The target is a bacterial protein containing an AMP-binding enzyme C-terminal domain, and the sequence here may represent only one domain of it. The binder is an antibody Fv.

Target sequence: MIIRGGENVYCVEVENALFTHPEVTDAAVVGIPDRILGEEVGAVIQVRSQATLSEEALRHYLSERLAAFKVPCRIEMLREPLPRNANGKILKAELKLRFIAADTPSR

Starting design: VH: QVQLVESGAEVKKPGSSVKVSCKASGGSSNLPLVSWVRQAPGRGLEWMGRFEIMFDKANYAQNFPGRVTITADKSTSTVYMELRSLTSDDTAVYYCARLMNGSIMDVWGQGTMVTVSS VL: AIRMTQSPSTLSASVGDRVTITCRASQTISGYLAWYQQKPGKAPKLLIYDVDILQSGVPSRFSGSGSGTEFTLTISSLQPDDFATYYCQQTDTSGRWTFGQGTRLEIK

Folding the sequences together gives this model.
Amino acid sequence: MIIRGGENVYCVEVENALFTHPEVTDAAVVGIPDRILGEEVGAVIQVRSQATLSEEALRHYLSERLAAFKVPCRIEMLREPLPRNANGKILKAELKLRFIAADTPSR
Amino acid sequence: QVQLVESGAEVKKPGSSVKVSCKASGGSSNLPLVSWVRQAPGRGLEWMGRFEIMFDKANYAQNFPGRVTITADKSTSTVYMELRSLTSDDTAVYYCARLMNGSIMDVWGQGTMVTVSS
Amino acid sequence: AIRMTQSPSTLSASVGDRVTITCRASQTISGYLAWYQQKPGKAPKLLIYDVDILQSGVPSRFSGSGSGTEFTLTISSLQPDDFATYYCQQTDTSGRWTFGQGTRLEIK
């Protein structure tokens, strides 16, 4: 569960919406630290090998299915599988670090 | 393994409607995404529509304008397809299918024969 | 809507033969093409999705290839269980999904 500006966002609800999209093969939704909101909604998405899906198009797609505060503000699209442990659980801590690292400019 | 079980065969008169049900059984009973496909005797497959049970969103094939409605009962994991204004051209086997990755029909129901005759 | 045209409409072959079924799209499609097998009186069965990805449980003698407007299903060494009707389907993101008219593969 992500708490964004006092609103509850359940990762599974956002992930279920992502899985309805024909170009999405895997997805993980994580909370990203945010100075004002406490957390923001981030998504890491595996897309099909020939996908042409843009971040803007995906946000629009999600806005037709989810309340606005649940739509991820941060989206990263990968062609490779998402990292999982031996039990098949997605390593969300590693995915969260991807967003944090992207926010920290070098020098 | 997951199986999709459809309602029984129906005989209908022209001008009437038919409502076919599709329920998941075995394995996982979750049925989040469904498609409907029909096949007239001796003919090929014809896609009818796609339905997102969780979000109550449908996409219908253009060759059934205003005649198809897909609905669901989340409490029973059952999807319904209603086809209205039947003609003899609607005589077919009607399949439901679970969608993998939003578009790929990986599990199919056994089919429901609908016969439209006077 | 994108029309999908299969060739041949009927194909006669013997056990052990290599067979190829072609599916042509009326316009360029992305790599979202699937192949299904259907036996008389049975529901279709998914064989291949995304042009060349084999569904779990499908024998490796089945393969798919193609791009743009032309796609193929190949059976490398035909088995008795493979006599069936085969359908391609484009599964593009627009929700305008269409099937080919089918190819009936029968014993020679």

The site on the target comprises helical residues Asn16, Ala17, Phe19, Thr20, Tyr61, Glu64 and Arg65, loop residues Pro22, Glu23, Val24 and Arg48, and strand residue Thr25. Numbering runs sequentially along each chain, not by an antibody scheme. Every structure and outcome here comes from computation, not from an experiment.

At the start, the heavy chain mainly covers the helices around target Thr20 and Arg65, while the light chain meets target Glu23 and Arg48. Each design is built from, and compared with, the best so far, called the working design.

## Design 1: heavy-chain L33T

The thing to know about heavy-chain L33T is that it weakens the predicted interaction. The original leucine, in CDR-H1, rests against target Thr20. Threonine is shorter and more polar, so it probably covers that residue less well, although the variant cannot be placed reliably. Leucine stays.

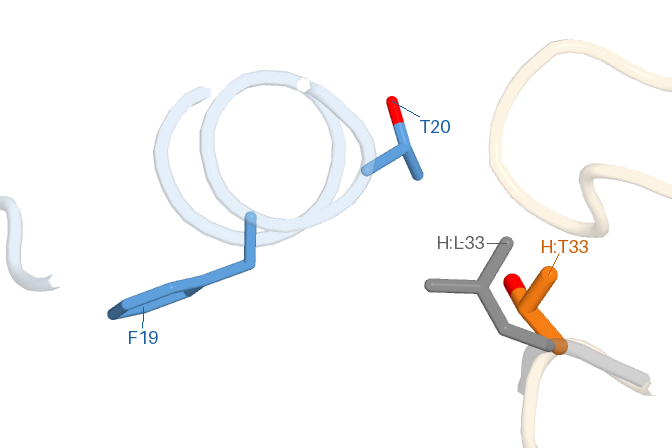
Heavy-chain L33T is overlaid on the earlier pose, with the old side chain gray, the new one orange, and target Phe19 and Thr20 blue. The close-ups each come from a single predicted structure, whose polar contacts are dashed; the text counts only contacts that most of the models share.

## Design 2: heavy-chain F55L + N101L + light-chain Y32F

The predicted affinity conferred by heavy-chain F55L + N101L + light-chain Y32F trails that of the working design. Heavy-chain Phe55 in CDR-H2 lies against target Asn16, Ala17, Thr20 and Arg65, whereas heavy-chain Asn101 in CDR-H3 only grazes the surface. Light-chain Tyr32 in CDR-L1 contacts target Glu23 and Arg48 and hydrogen-bonds to the Ala51 backbone. Losing a ring or a hydroxyl could matter, but the new pose is uncertain and no single substitution can be blamed. None is kept.

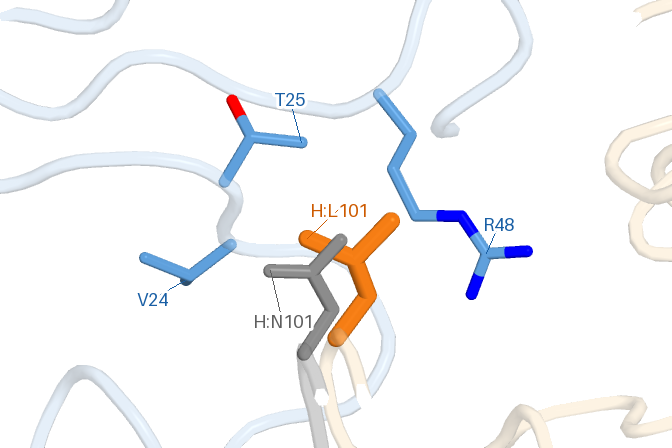
Heavy-chain N101L is shown with target Val24, Thr25 and Arg48.

## Design 3: light-chain Y32R

For binding to the target, light-chain Y32R is predicted to be detrimental. It replaces a ring lying against target Arg48 with a like charge. Repulsion may count against it in this setting, but there is no dependable pose to check. Tyrosine stays.

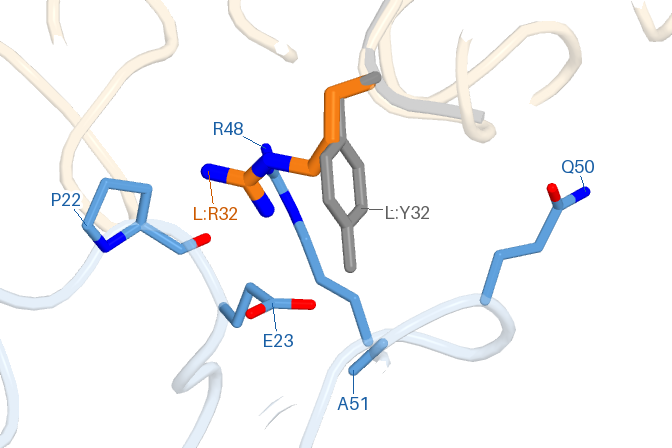
Light-chain Y32R is overlaid on the earlier pose near target Glu23, Arg48 and Ala51.

## Design 4: light-chain G95F

Light-chain G95F strengthens the modelled interaction. The glycine in CDR-L3 makes no consistent contact, while phenylalanine reaches target Pro22. Aromatic rings pair well with proline's nonpolar ring, which probably explains the gain. Light-chain Asp50 in CDR-L2 loses its packing against target Arg48, but the net result makes this the working design.

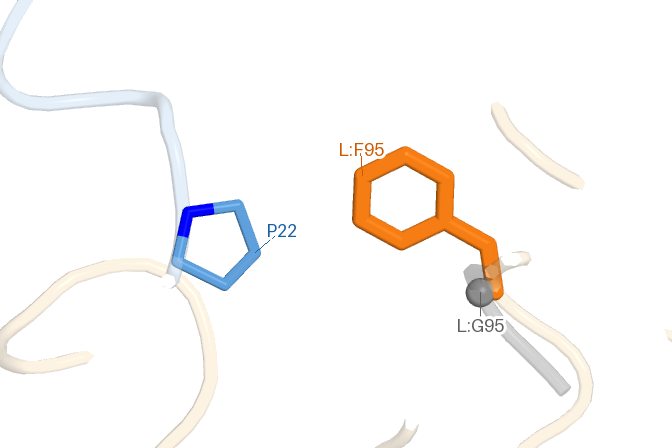
Light-chain G95F is shown with target Pro22.

## Design 5: heavy-chain E52F + I104D + light-chain F95E

The computed affinity with heavy-chain E52F + I104D + light-chain F95E falls far below that of the working design. Heavy-chain Glu52 in CDR-H2 contacts target Thr20, hydrogen-bonds to Tyr61 and forms a salt bridge with Arg65. Phenylalanine can make neither polar bond. The other substitutions put acids in place of heavy-chain Ile104, which brushes target Arg48, and the ring on target Pro22. Any of these could hurt, and the pose is unresolved. All are dropped.

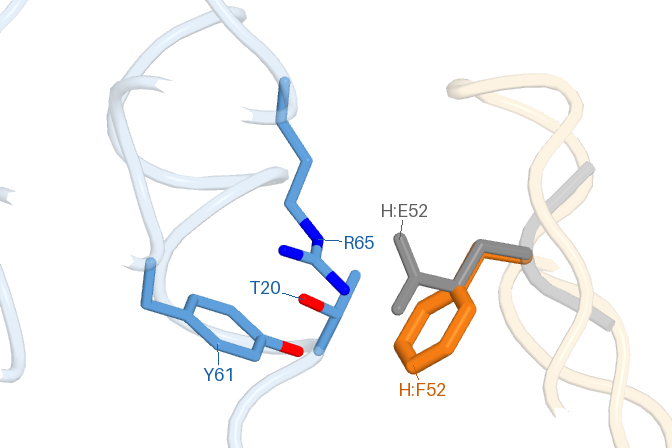
Heavy-chain E52F is overlaid on the earlier pose near target Thr20, Tyr61 and Arg65.

## Design 6: heavy-chain F55A

For predicted binding, heavy-chain F55A is severely detrimental. Alanine's methyl group cannot span the helical patch of target Asn16, Ala17, Thr20 and Arg65 as the ring does. No trustworthy pose emerges, but this lone substitution suggests that the ring is a major support. Phenylalanine stays.

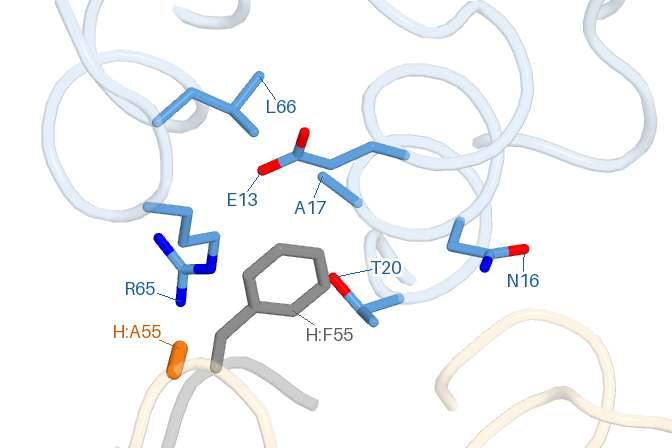
Heavy-chain F55A is shown with target Asn16, Ala17, Thr20 and Arg65.

## Design 7: heavy-chain N101P

The thing to know about heavy-chain N101P is that it strengthens the predicted interaction. Asparagine only skims the target, whereas proline settles against target Phe19 and Thr25. Target Arg48 also gains hydrogen bonds with the heavy-chain Gly102 backbone and light-chain Thr91. Proline offers nonpolar surface and restricts the backbone, so it may hold CDR-H3 in a suitable shape. It is carried forward.

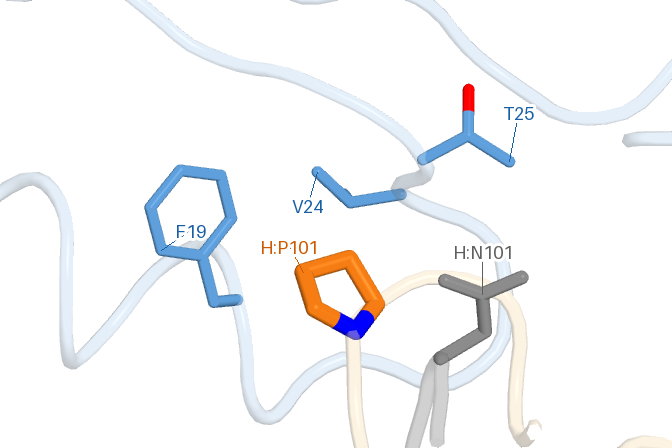
Heavy-chain N101P is shown with target Phe19, Val24 and Thr25.

## Design 8: heavy-chain P32N

The expected affinity conferred by heavy-chain P32N exceeds that of the working design. This CDR-H1 proline has no stable contact. Asparagine lies against target Asn16 and hydrogen-bonds to its backbone, a natural role for a small amide. That gain apparently outweighs the lost bond between light-chain Thr91 and target Arg48. The substitution is kept.

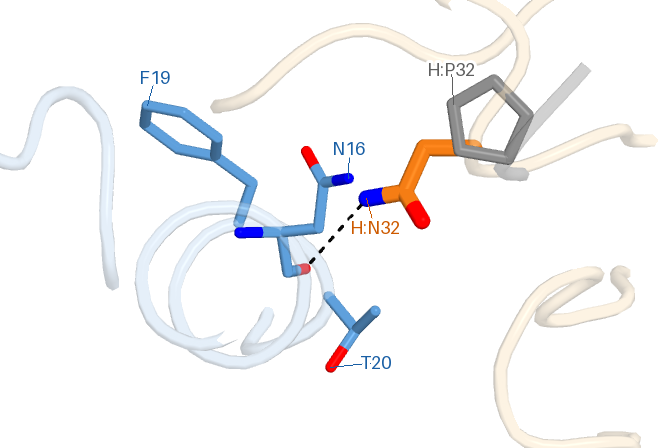
Heavy-chain P32N is shown with target Asn16, Phe19 and Thr20.

## Design 9: light-chain Y32K

For modelled binding, light-chain Y32K is detrimental. In the working design, the tyrosine hydrogen-bonds to target Glu23 and leans on both Glu23 and Arg48. Lysine keeps the Arg48 contact and forms a salt bridge with Glu23, but no longer packs against it. The new charge pair seems not to repay what the tyrosine provides, so lysine is dropped.

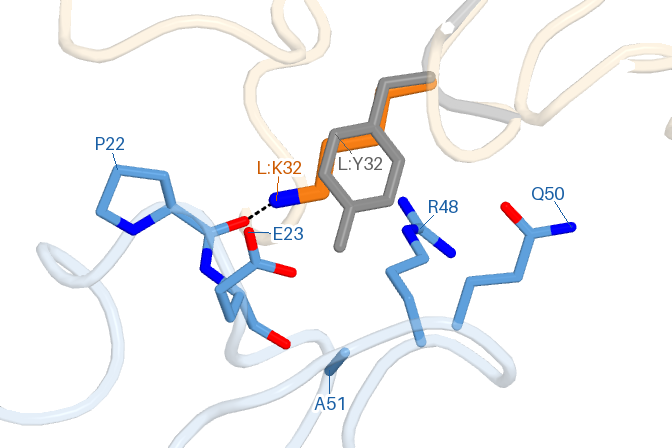
Light-chain Y32K is shown with target Pro22, Glu23 and Arg48.

## Design 10: heavy-chain N32L + G102T + light-chain D50R

Heavy-chain N32L + G102T + light-chain D50R greatly weakens the predicted interaction. Leucine lacks the amide used at target Asn16. Threonine may distort the glycine backbone that bonds to target Arg48, and the light-chain substitution turns a salt-bridge partner of Arg48 into a like charge. With no reliable pose, these remain possibilities that cannot be separated. The working design stands.

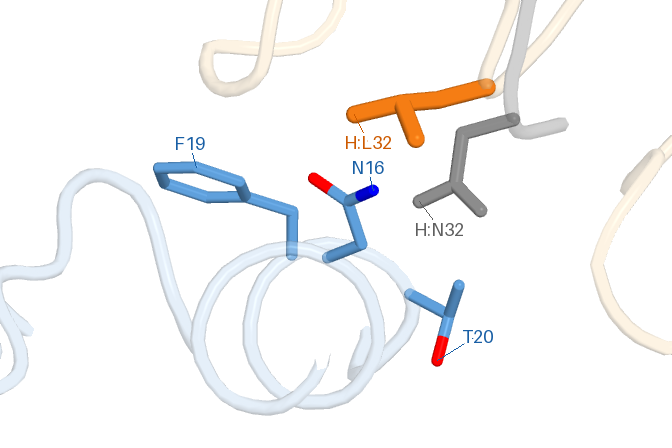
Heavy-chain N32L is shown with target Asn16, Phe19 and Thr20.

## Design 11: heavy-chain F55H + light-chain Y32R + T93Y

The predicted affinity conferred by heavy-chain F55H + light-chain Y32R + T93Y exceeds that of the working design. Heavy-chain His55 keeps a ring against target Ala17 and Arg65, though it gives up Asn16, Thr20 and Leu66. Light-chain Tyr93 in CDR-L3 contacts target Pro22 and Glu23, as threonine does, but with a larger side chain. Light-chain Arg32 trades tyrosine's hydrogen bond to target Glu23 for bonds to Thr25 and the Pro22 and Glu23 backbone, while lying against Arg48 despite their like charges.

Elsewhere, the light-chain Gly31 backbone replaces that of heavy-chain Gly102 as a partner for target Arg48. Heavy-chain Met54 loses contact with target Asn16, and heavy-chain Pro101 with target Thr25.

All three substitutions are kept, and the credit belongs to the set. Recall that light-chain Y32R alone fares worse in Design 3. Either its surroundings now suit it, or its companions cover its cost.

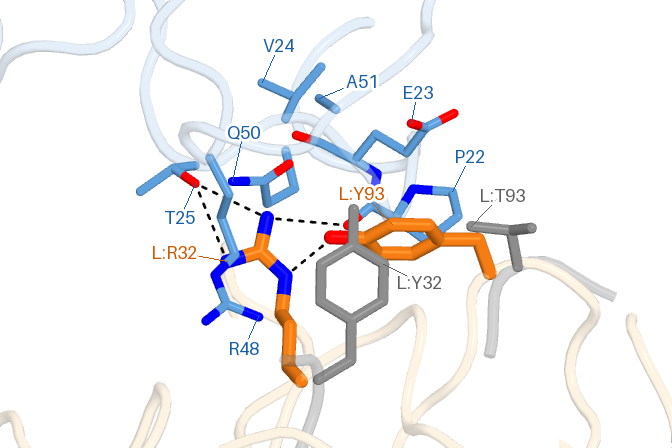
Light-chain Y32R + T93Y is shown with target Pro22, Glu23, Thr25 and Arg48.

## Design 12: heavy-chain R50S + P101Y + S103W

For computed binding, heavy-chain R50S + P101Y + S103W is highly detrimental. Heavy-chain Arg50 in CDR-H2 hydrogen-bonds to the target Thr20 backbone, probably beyond serine's reach. In CDR-H3, bulky rings replace the proline on target Phe19 and a serine at the edge of target Pro22. Crowding is plausible, but the variant's placement is uncertain. None is kept.

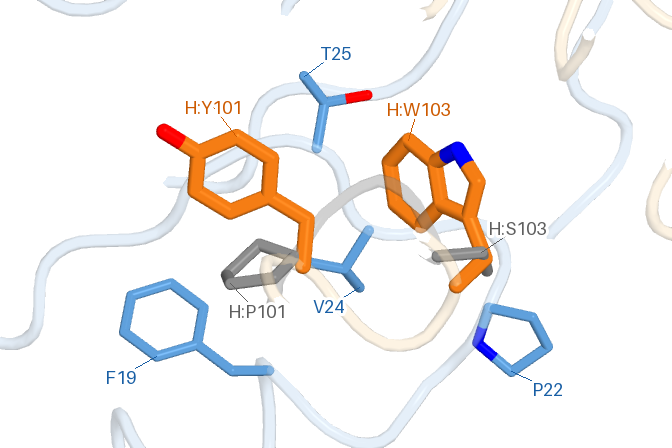
Heavy-chain P101Y + S103W is overlaid on the earlier pose near target Phe19, Pro22 and Thr25.

## Design 13: heavy-chain S103D

The thing to know about heavy-chain S103D is that it sharply weakens the predicted interaction. Serine and aspartate both merely graze target Pro22, so the local contacts do not explain this. However, light-chain Arg32 loses its bonds to target Thr25 and the Glu23 backbone. Perhaps the new acid draws that arginine away. Serine stays.

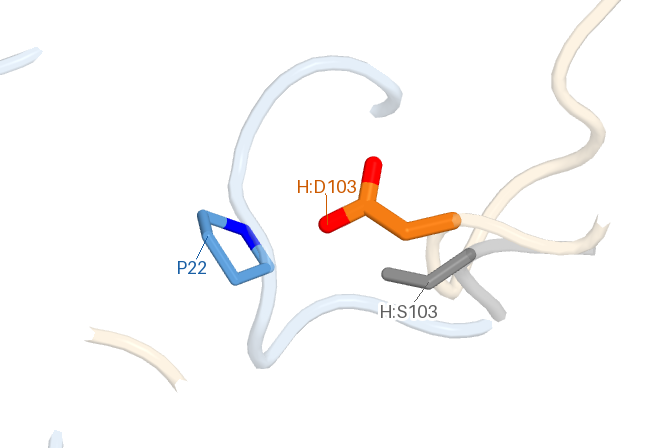
Heavy-chain S103D is shown with target Pro22.

## Design 14: heavy-chain H55I

The modelled affinity with heavy-chain H55I trails that of the working design by a wide margin. Histidine lies against target Ala17 and Arg65, while the isoleucine variant has no settled pose. Alongside the alanine result, and more tentatively the leucine one, this suggests that a flat ring matters more here than hydrophobicity. Histidine stays.

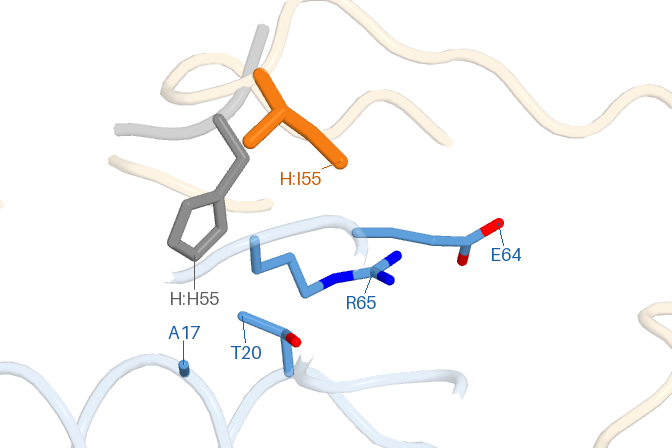
Heavy-chain H55I is shown with target Ala17, Thr20, Glu64 and Arg65.

## Design 15: heavy-chain E52Q + light-chain G31D + Y93F

For binding, heavy-chain E52Q + light-chain G31D + Y93F is predicted to be strongly detrimental. Glutamine removes the charge paired with target Arg65. Aspartate may disturb the glycine backbone bonded to target Arg48, and phenylalanine removes a hydroxyl near target Pro22 and Glu23. The pose is unreliable and the causes are entangled. All are dropped.

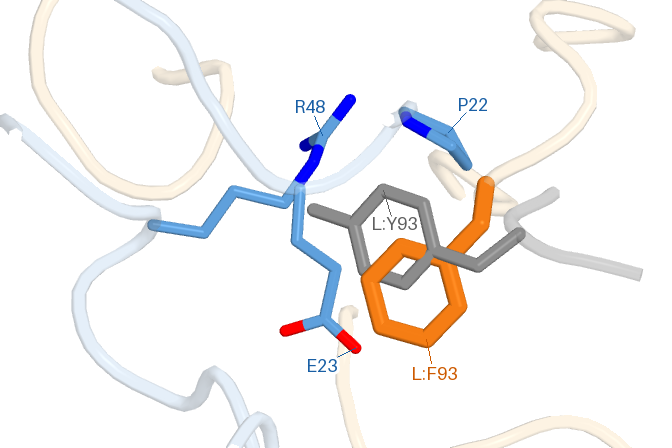
Light-chain Y93F is shown with target Pro22, Glu23 and Arg48.

## The resulting design

Design 11 is the best overall, carrying heavy-chain P32N + F55H + N101P and light-chain Y32R + T93Y + G95F. It is predicted to bind far better than the starting design, and its interface is modelled with confidence.

Final sequence: VH: QVQLVESGAEVKKPGSSVKVSCKASGGSSNLNLVSWVRQAPGRGLEWMGRFEIMHDKANYAQNFPGRVTITADKSTSTVYMELRSLTSDDTAVYYCARLMPGSIMDVWGQGTMVTVSS VL: AIRMTQSPSTLSASVGDRVTITCRASQTISGRLAWYQQKPGKAPKLLIYDVDILQSGVPSRFSGSGSGTEFTLTISSLQPDDFATYYCQQTDYSFRWTFGQGTRLEIK

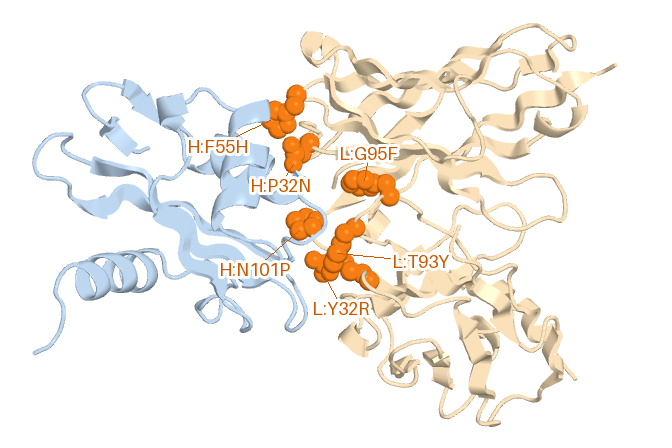
The final complex has the target in pale blue and the binder in pale orange, with side chains that differ from the start as orange spheres.

## What this target wants

On the target's helices, the predictions favor a flat ring at heavy-chain 55 against Ala17 and Arg65, and leucine at heavy-chain 33 against Thr20. The best design also retains heavy-chain Glu52 for target Arg65 and heavy-chain Arg50 for the target Thr20 backbone, though neither is tested alone. The clearest gains fill positions that initially make little contact: an amide at heavy-chain 32 for target Asn16, proline at heavy-chain 101 for target Phe19, and an aromatic ring at light-chain 95 for target Pro22.

Along target Pro22 to Thr25, light-chain Arg32 and Tyr93 are favored, but only as a set with heavy-chain His55. The predictions disfavor small or aliphatic residues at heavy-chain 55, threonine at heavy-chain 33, aspartate at heavy-chain 103, and a positive residue introduced alone at light-chain 32. Combinations that remove the acidic partners of target Arg48 or Arg65 also fare poorly.